# Mutating an antibody Fv against a Streptomyces NPCBM/NEW2 domain

This site offers a binder little hydrophobic surface to bury. Loops rich in glycine, alanine and polar residues lie beside strands bearing hydroxyl groups and charges of both signs, so a binder must fit small side chains closely while replacing the water around polar groups. The target is an NPCBM/NEW2 domain-containing protein from Streptomyces, and the sequence may represent a single domain of it.

Target sequence: MEPLKSTQGVDTSAAEINGRGFARSVTLTANAAGPVNSAEYNLGRHWRTFTATIGLRDDSPTGGVLTFEVTVDGTRKYRGKIPLGESRDIELDVNDALRLELTVTYSGQDAGNYYYGSWGDAQLE

Starting Fv: VH: EVQLQQSGAELVRPGSSVKISCKGSGYKFTYFWINWVKQRPGQGLEWIGQILPYDDITNYNGKFKGKATLTADKSSSTAYMQLSSLTSEDSAVYFCASPVDEQTALFTFWGQGTSVTVSS VL: DIVLTQSPASLTVSLGQRATISCRASESLSLGGYLNLHWYQQKPGQPPKLLIYRASELQSGIPARFSGSGSRTDFTLTINPVEADDVATYYCQQFKTIPVTFGGGTKLEIK

A model of the two together, with the target as the first chain:
């Protein structure tokens, strides 16, 4: 699934999240220097459910924590902080929705490394 | 065109507070850090801190914790820095800067500076 | 905190000559595949202007007579040839980690 708009390039390759492998993912980067990284998708009112396993990709620097957000038609449906070495399965109602936005932010002090926030097996149903 | 427009010069008394502003235009204000930099007359540059307006994340230089408070108003695309308990050491020009260039994360855009003079 | 030490504090050169400004970091600025050292020019009454980023990359709109080099902890800004418009103070800056820090500055003058 290719985004309508992103603030930086979107990595859609395989990801390892907390020791779990995902053949497809959406991965966004963050650090203390770069802008908010997000990807926006056109849902076209065709879908009902968004599912993913989220967490930091395992090649992220140690001690990383990212805030993951999912926004549907301008309304935040998910927000959570997830440290490296953890994952969460999310399932969100996107019934009749036009836009989905995936966003990561970083609240630490590392500006030299990049932290990789991944939505493993991001799917619309 | 990207612009950072700062508020005007301030003449203030010791012990008081001052709040200076930095209005961003020509870009997606909430997605980019606003950094604040101090420069005393004839001296170098000191980084005070930064704010990410998207979710109000702040990072401070420890030297300025308790002195500076950074906030942002998303609806007006304006960042603020409040300086408290002012002394003559706080007399300086204060700049805001933003890495609006998505590829470099650098201080590519600067406000014109705000002069703060603390005098009795 | 990463300390950046610039030398010299001031520099006087003839028009058309080479100016060389040094910046030394208290720890390596190599991280994330990049050298996290940047150079700014500041003229009196103006904000700083970005010249060189990531040690050696020329910012858009900056003349090619400005160049940067270095590795890990030792970095150099070179202006060659020096022109009258280059009279300014030059600062190195790191943004590898917070707090962001600057060098003490080098004032360039033309004799």
């Amino acid at each position: 699934m290719e985004p309508l708009k992103s603030t930086q390039g979107v990595d859609t390759s395989a990801a390892e999240i907390n020791g779990r492998g995902f053949a497809r993912s959406v991965t966004l980067t963050a650090n203390a220097a770069g802008p908010v990284n997000s990807a926006e998708y056109n849902l076209g009112r065709h879908w009902r459910t968004f599912t993913a396993t989220i967490g930091l990709r395992d090649d992220s620097p140690t001690g990383g924590v990212l805030t993951f957000e999912v926004t549907v038609d301008g309304t935040r449906k998910y927000r959570g902080k997830i440290p490296l070495g953890e994952s969460r399965d999310i399932e969100l109602d996107v019934n009749d929705a036009l836009r989905l936005e995936l966003t990561v932010t970083y609240s630490g002090q590392d500006a030299g490394n990049y932290y990789y926030g991944s939505w493993g097996d991001a799917q619309l149903e | 065109e990207v612009q950072l427009q700062q508020s005007g010069a301030e003449l203030v008394r010791p012990g008081s507070s001052v709040k200076i502003s930095c209005k961003g235009s020509g870009y997606k204000f909430t997605y980019f850090w606003i950094n604040w930099v101090k420069q005393r007359p004839g001296q170098g540059l000191e980084w005070i801190g930064q704010i990410l307006p998207y979710d109000d994340i702040t990072n401070y230089n420890g030297k300025f914790k308790g002195k500076a408070t950074l906030t942002a108003d998303k609806s007006s695309s304006t960042a603020y820095m409040q300086l408290s308990s002012l002394t003559s050491e706080d007399s300086a020009v204060y700049f805001c800067a933003s890495p609006v260039d998505e590829q470099t994360a650098l201080f590519t855009f600067w406000g014109q500076g705000t002069s703060v003079t603390v005098s009795s | 905190d990463i300390v950046l030490t610039q030398s010299p504090a001031s520099l006087t050169v003839s028009l058309g000559q080479r100016a060389t400004i040094s910046c030394r970091a208290s720890e390596s600025l190599s991280l994330g595949g990049y050298l996290n050292l940047h150079w700014y020019q500041q003229k009196p009454g103006q904000p700083p202007k970005l010249l060189i980023y990531r040690a050696s990359e020329l910012q858009s709109g900056i003349p090619a007579r400005f160049s940067g080099s270095g590795s890990r902890t030792d970095f150099t800004l070179t202006i060659n040839p020096v022109e009258a418009d280059d009279v300014a103070t030059y600062y190195c800056q790191q943004f590898k980690t917070i707090p962001v820090t600057f060098g003490g500055g080098t004032k360039l003058e033309i004799k």

All structures and outcomes here are predictions, with no affinity measurements behind them. Numbering is sequential along each chain. Binder residues are marked VH or VL, and each step is compared with the baseline, the best design up to that point.

## Step 1: VH I57W and VL I98H

VH I57W with VL I98H comes out far behind in the prediction. In the baseline, VH Ile57 (CDR-H2) rests against target Ser107, while VL Ile98 (CDR-L3) lies against target Gln109 and shares a main-chain hydrogen bond with it. The variant cannot be placed reliably. The rings may fit poorly, but neither mutation can be blamed individually.

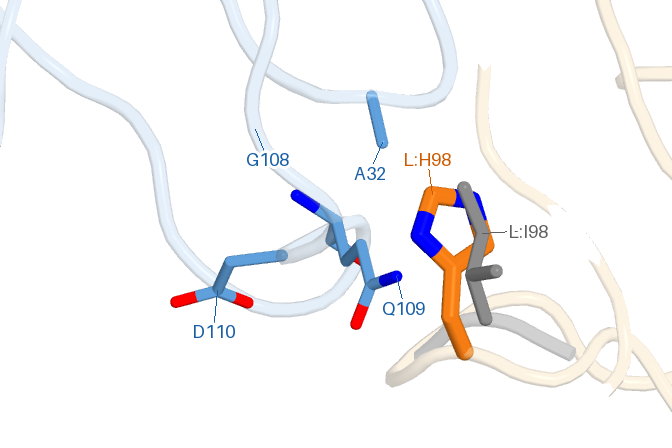
VL I98H near target Ala32, Gly108, Gln109 and Asp110, with the old side chain gray, the new one orange and target residues blue. Dashes in these pictures mark polar contacts in a single prediction; the text goes by what most predictions agree on, which may be fewer bonds.

## Step 2: VH A105N

Predicted affinity is lower with VH A105N. VH Ala105, in CDR-H3, touches target Ala33, whereas the asparagine makes no lasting contact. Losing that small nonpolar contact may explain the decline in this background.

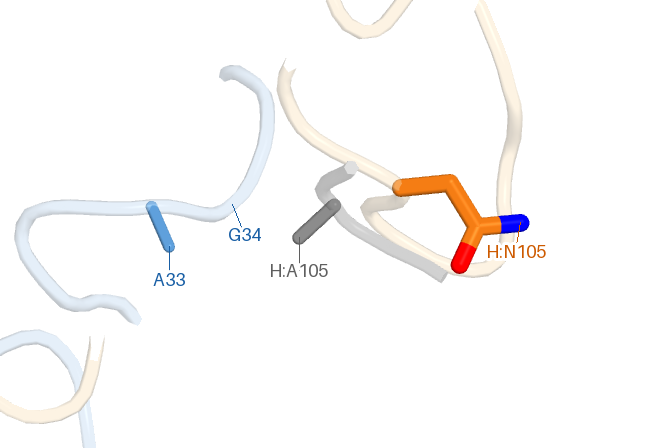
VH A105N beside target Ala33 and Gly34.

## Step 3: VH Y54H and VL I98Q

The calculation strongly disfavors VH Y54H with VL I98Q. VH Tyr54 (CDR-H2) covers target Val36, Glu69, Thr103 and Thr105 and hydrogen-bonds to Glu69. Histidine is shorter and lacks its hydroxyl, while glutamine puts a polar group where VL Ile98 meets target Gln109. No dependable complex emerges, and either mutation could be responsible.

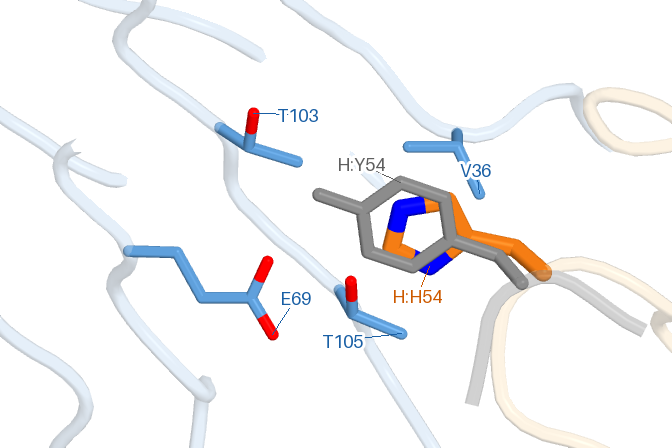
VH Y54H among target Val36, Glu69, Thr103 and Thr105.

## Step 4: VL F95L

VL F95L is expected to reduce affinity sharply. VL Phe95, in CDR-L3, lies against target Ala33 and Ala111; with leucine, the binding mode becomes uncertain. Hydrophobicity alone seems insufficient, perhaps because these small residues need the reach and flat face of a ring.

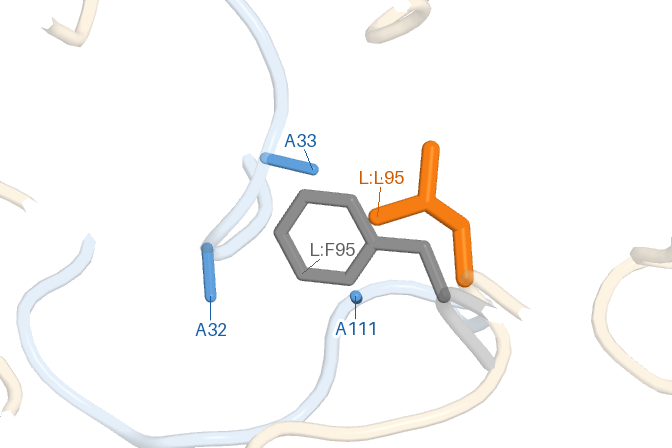
VL F95L near target Ala32, Ala33 and Ala111.

## Step 5: VH Y54E

On its own, VH Y54E falls far behind in the prediction, and no reliable pose is found. Glutamate removes the ring that spans the target's valine and threonines. It also replaces a hydrogen-bond donor to target Glu69 with a carboxylate that would probably repel it.

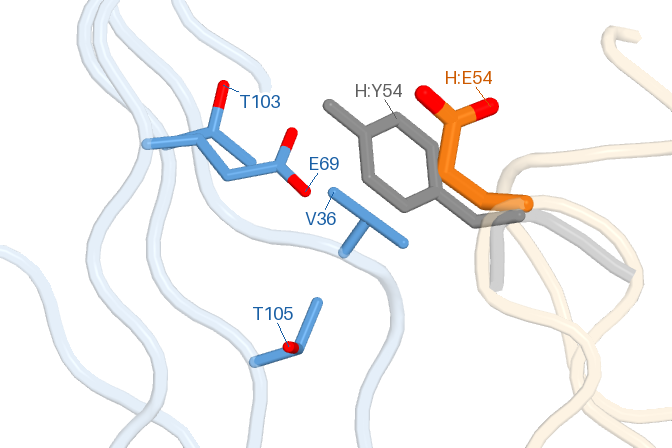
VH Y54E laid onto the earlier design's pose, with target Val36, Glu69, Thr103 and Thr105.

## Step 6: VH W33L

With VH W33L, predicted affinity is much lower. VH Trp33 (CDR-H1) sits against target Ala32 and Ala33 and hydrogen-bonds to the backbone of Ala32 and Gly34. The leucine variant has no well-defined pose, plausibly because its shorter side chain cannot donate hydrogen bonds to this loop.

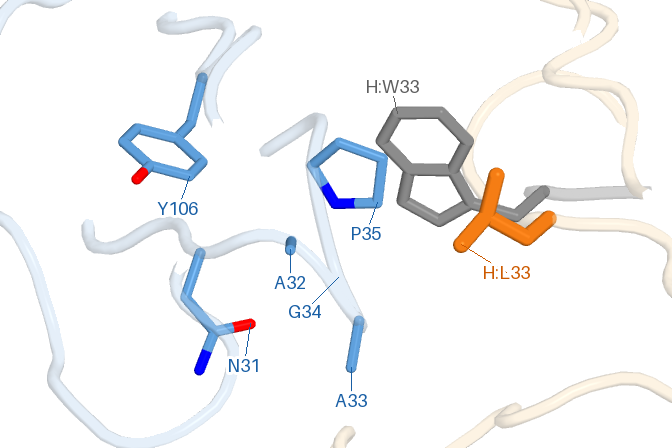
VH W33L beside target Asn31, Ala32, Ala33, Gly34, Pro35 and Tyr106.

## Step 7: VH A105Q and VL T97R

VH A105Q with VL T97R comes out level in the prediction. VH Gln105 preserves the contact with target Ala33. In CDR-L3, VL Thr97 hydrogen-bonds to the backbone of target Gln109, whereas arginine only grazes Gln109 and Ala111. Both mutations may be tolerated, or their effects may cancel. The starting design remains the baseline.

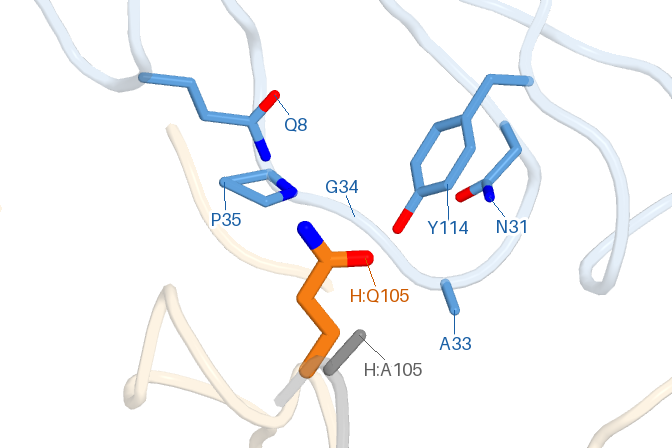
VH A105Q with target Gln8, Asn31, Ala33, Gly34, Pro35 and Tyr114.

## Step 8: VL I98L

VL I98L leaves predicted affinity about the same. Leucine keeps the packing and main-chain bond with target Gln109 and also reaches target Ala32. Elsewhere, VH Asn59 gains a hydrogen bond to target Gln109, and VH Glu102 meets target Pro35. These additions bring no clear benefit, and the mutation is not kept.

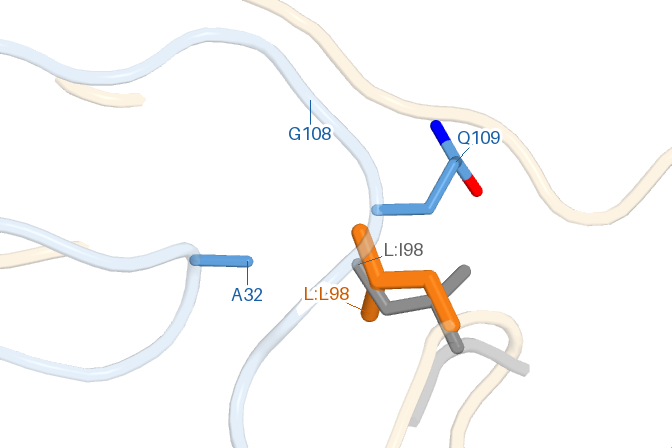
VL I98L near target Ala32, Gly108 and Gln109.

## Step 9: VH W33R

The calculation favors VH W33R. Arginine retains tryptophan's packing on target Ala32 and Ala33 and its bonds to the Ala32 and Gly34 backbone, and adds bonds to the backbone of target Asn31 and Tyr106. VH Leu52 also gains contact with target Thr105. Given the leucine result, this position appears to reward a long hydrogen-bond donor, and guanidinium suits a cluster of carbonyls. VH Arg33 joins the baseline.

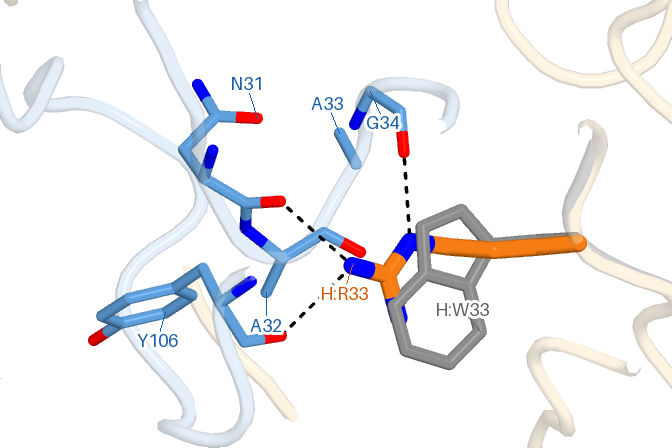
VH W33R with target Asn31, Ala32, Ala33, Gly34 and Tyr106.

## Step 10: VH R33T and VH I57M

Together, VH R33T and VH I57M are expected to reduce affinity greatly, and the complex cannot be modelled with confidence. Threonine is probably too short to maintain arginine's backbone bonds. However, methionine also replaces the isoleucine against target Ser107, so the effects cannot be separated.

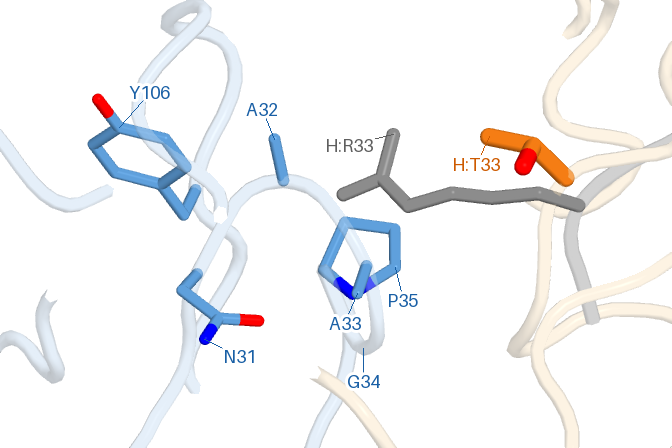
VH R33T beside target Asn31, Ala32, Ala33, Gly34, Pro35 and Tyr106.

## Step 11: VH Y54D

VH Y54D is heavily disfavored by the calculation, which finds no convincing pose. Like glutamate, aspartate gives up tyrosine's broad packing and brings negative charge toward target Glu69. Either cost could account for both results.

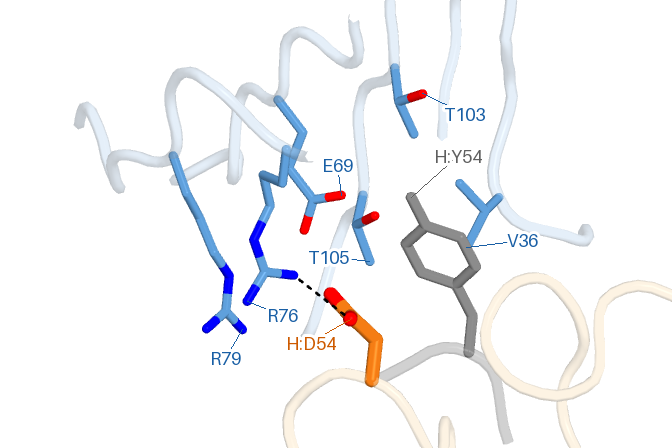
VH Y54D with target Val36, Glu69, Arg76, Arg79, Thr103 and Thr105.

## Step 12: VH Y31R

VH Y31R comes out ahead in the prediction. In CDR-H1, both tyrosine and arginine lie against target Val36 and share a main-chain bond with it. Arginine turns the hydrogen bond to target Glu101 into a salt bridge and adds a hydrogen bond to target Ser38. This charge pairing likely outweighs the loss of VH Arg33's packing on target Ala33. The baseline now carries both arginines.

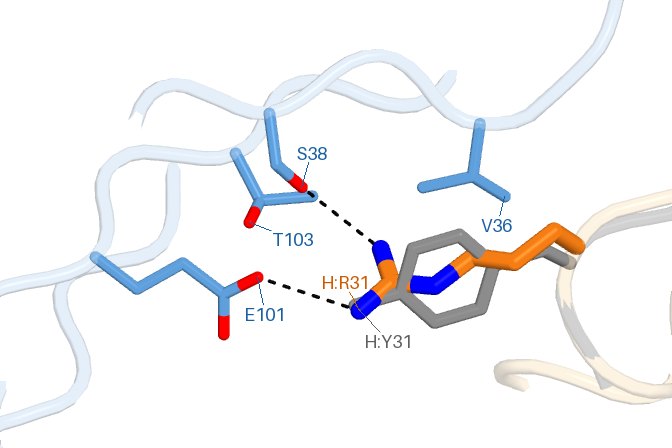
VH Y31R near target Val36, Ser38, Glu101 and Thr103.

## Step 13: VL T97S

Predicted affinity is essentially unchanged by VL T97S, which is not retained. Serine loses threonine's bond to the target Gln109 backbone and only brushes Gln109 and Ala111. In keeping with step 7, that bond seems to contribute little.

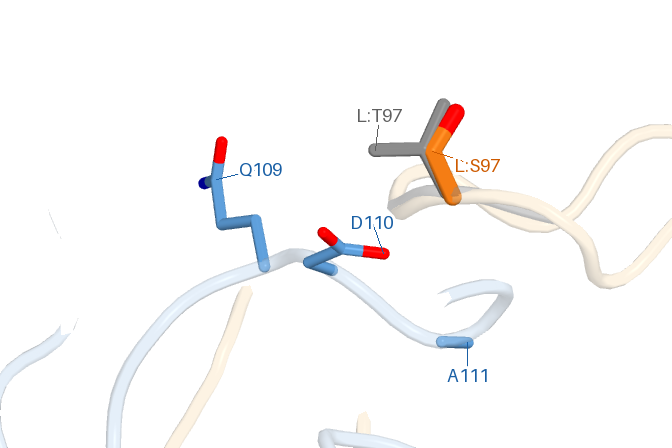
VL T97S beside target Gln109, Asp110 and Ala111.

## Step 14: VH D55A

The calculation is largely indifferent to VH D55A. VH Asp55 (CDR-H2) forms a salt bridge with target Arg79 and a hydrogen bond to target Thr105, while alanine has no persistent contact. The cost of desolvating aspartate, and its proximity to target Glu69, may offset those bonds. The baseline keeps aspartate.

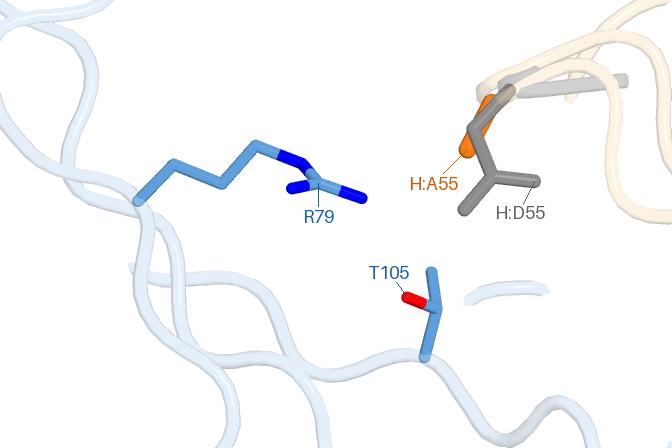
VH D55A with target Arg79 and Thr105.

## Step 15: VL Y34F

VL Y34F neither gains nor loses appreciably in the prediction and is not carried forward. VL Tyr34, in CDR-L1, only skims target Tyr114, and phenylalanine makes no consistent contact. The hydroxyl appears dispensable at this edge of the interface.

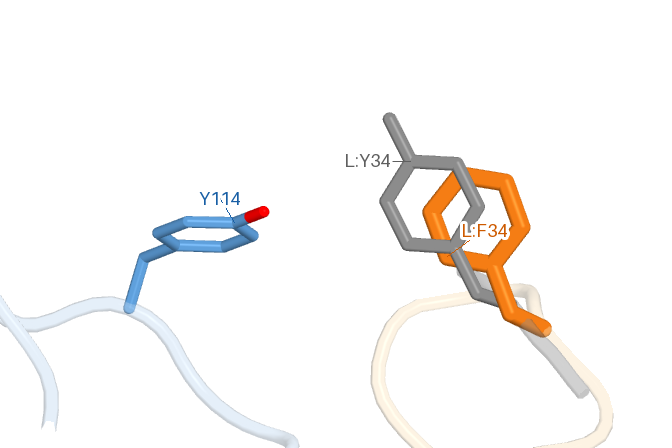
VL Y34F near target Tyr114.

## Step 16: VH T30W and VH L52Y

Predicted affinity is far lower for VH T30W with VH L52Y. VH Trp30 (CDR-H1) rests on target Val36, which threonine scarcely reaches. VH Tyr52 (CDR-H2) extends leucine's Val36 contact to target Pro35 and Thr105 and bonds to the Pro35 and Val36 backbone. VH Arg31 gains contacts with target Pro35 and Asn37, while VH Asp55 loses its bond to target Thr105. These mostly added contacts do not explain the decline, though crowding is a possibility.

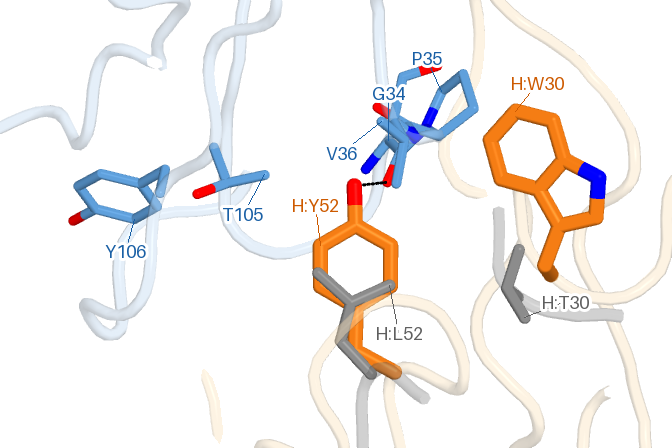
VH L52Y and VH T30W with target Gly34, Pro35, Val36, Thr105 and Tyr106.

## Step 17: VH A105N and VL L31A

VH A105N with VL L31A is expected to enhance affinity. Here VH Asn105 keeps the contact with target Ala33. In CDR-L1, VL Ala31 still touches target Gly112 but loses leucine's contact with target Asn113. The backbone of neighboring VL Gly32 now hydrogen-bonds to Asn113, and VH Glu102 meets target Pro35.

A smaller side chain may let CDR-L1 settle closer. However, VL L31A is never tested alone, and VH A105N is disfavored in step 2 on a baseline lacking both arginines, so the gain belongs to the pair. Both are kept.

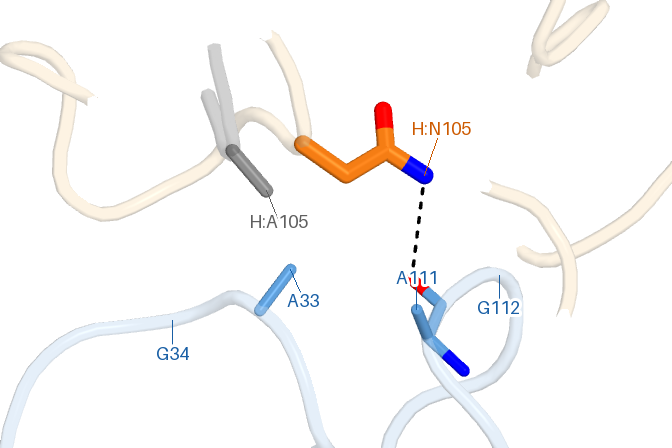
VH A105N with target Ala33, Gly34, Ala111 and Gly112.

## The resulting design

The best design carries VH Y31R, VH W33R, VH A105N and VL L31A. It comes out far ahead of the start in the prediction, with a confidently modelled interface.

Final Fv: VH: EVQLQQSGAELVRPGSSVKISCKGSGYKFTRFRINWVKQRPGQGLEWIGQILPYDDITNYNGKFKGKATLTADKSSSTAYMQLSSLTSEDSAVYFCASPVDEQTNLFTFWGQGTSVTVSS VL: DIVLTQSPASLTVSLGQRATISCRASESLSAGGYLNLHWYQQKPGQPPKLLIYRASELQSGIPARFSGSGSRTDFTLTINPVEADDVATYYCQQFKTIPVTFGGGTKLEIK

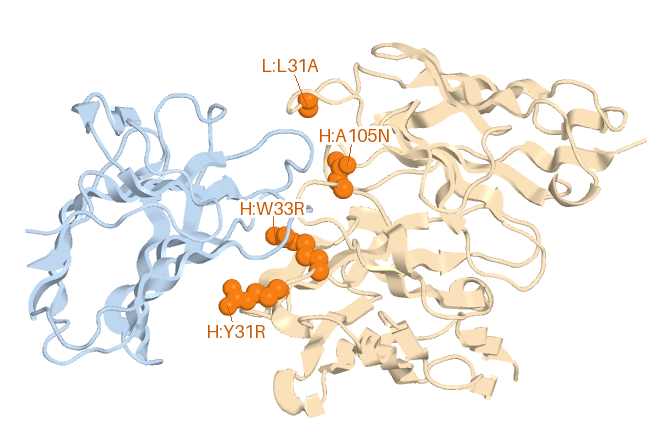
The whole final complex, with the target pale blue, the binder pale orange and side chains that differ from the start as orange spheres.

## What this target wants from a binder

The predictions favor long hydrogen-bond donors in CDR-H1: VH Arg33 for the backbone of target Asn31, Ala32, Gly34 and Tyr106, and VH Arg31 for target Glu101 and Ser38. They also favor keeping aromatic rings, with VH Tyr54 across target Val36, Glu69, Thr103 and Thr105, and VL Phe95 against target Ala33 and Ala111.

The light chain holds the target loop from Gln109 to Asn113 largely through main-chain bonds, made by VL Gly32, Lys96 and Ile98. Isoleucine or leucine suits VL 98, and alanine at VL 31 is favored in combination with VH Asn105. VH 55, VL 34 and VL 97 appear more permissive.

The calculations argue against acids at VH 54, leucine at VH 33 or VL 95, and paired bulky aromatics at VH 30 and 52. Additional contacts alone do not ensure higher predicted affinity.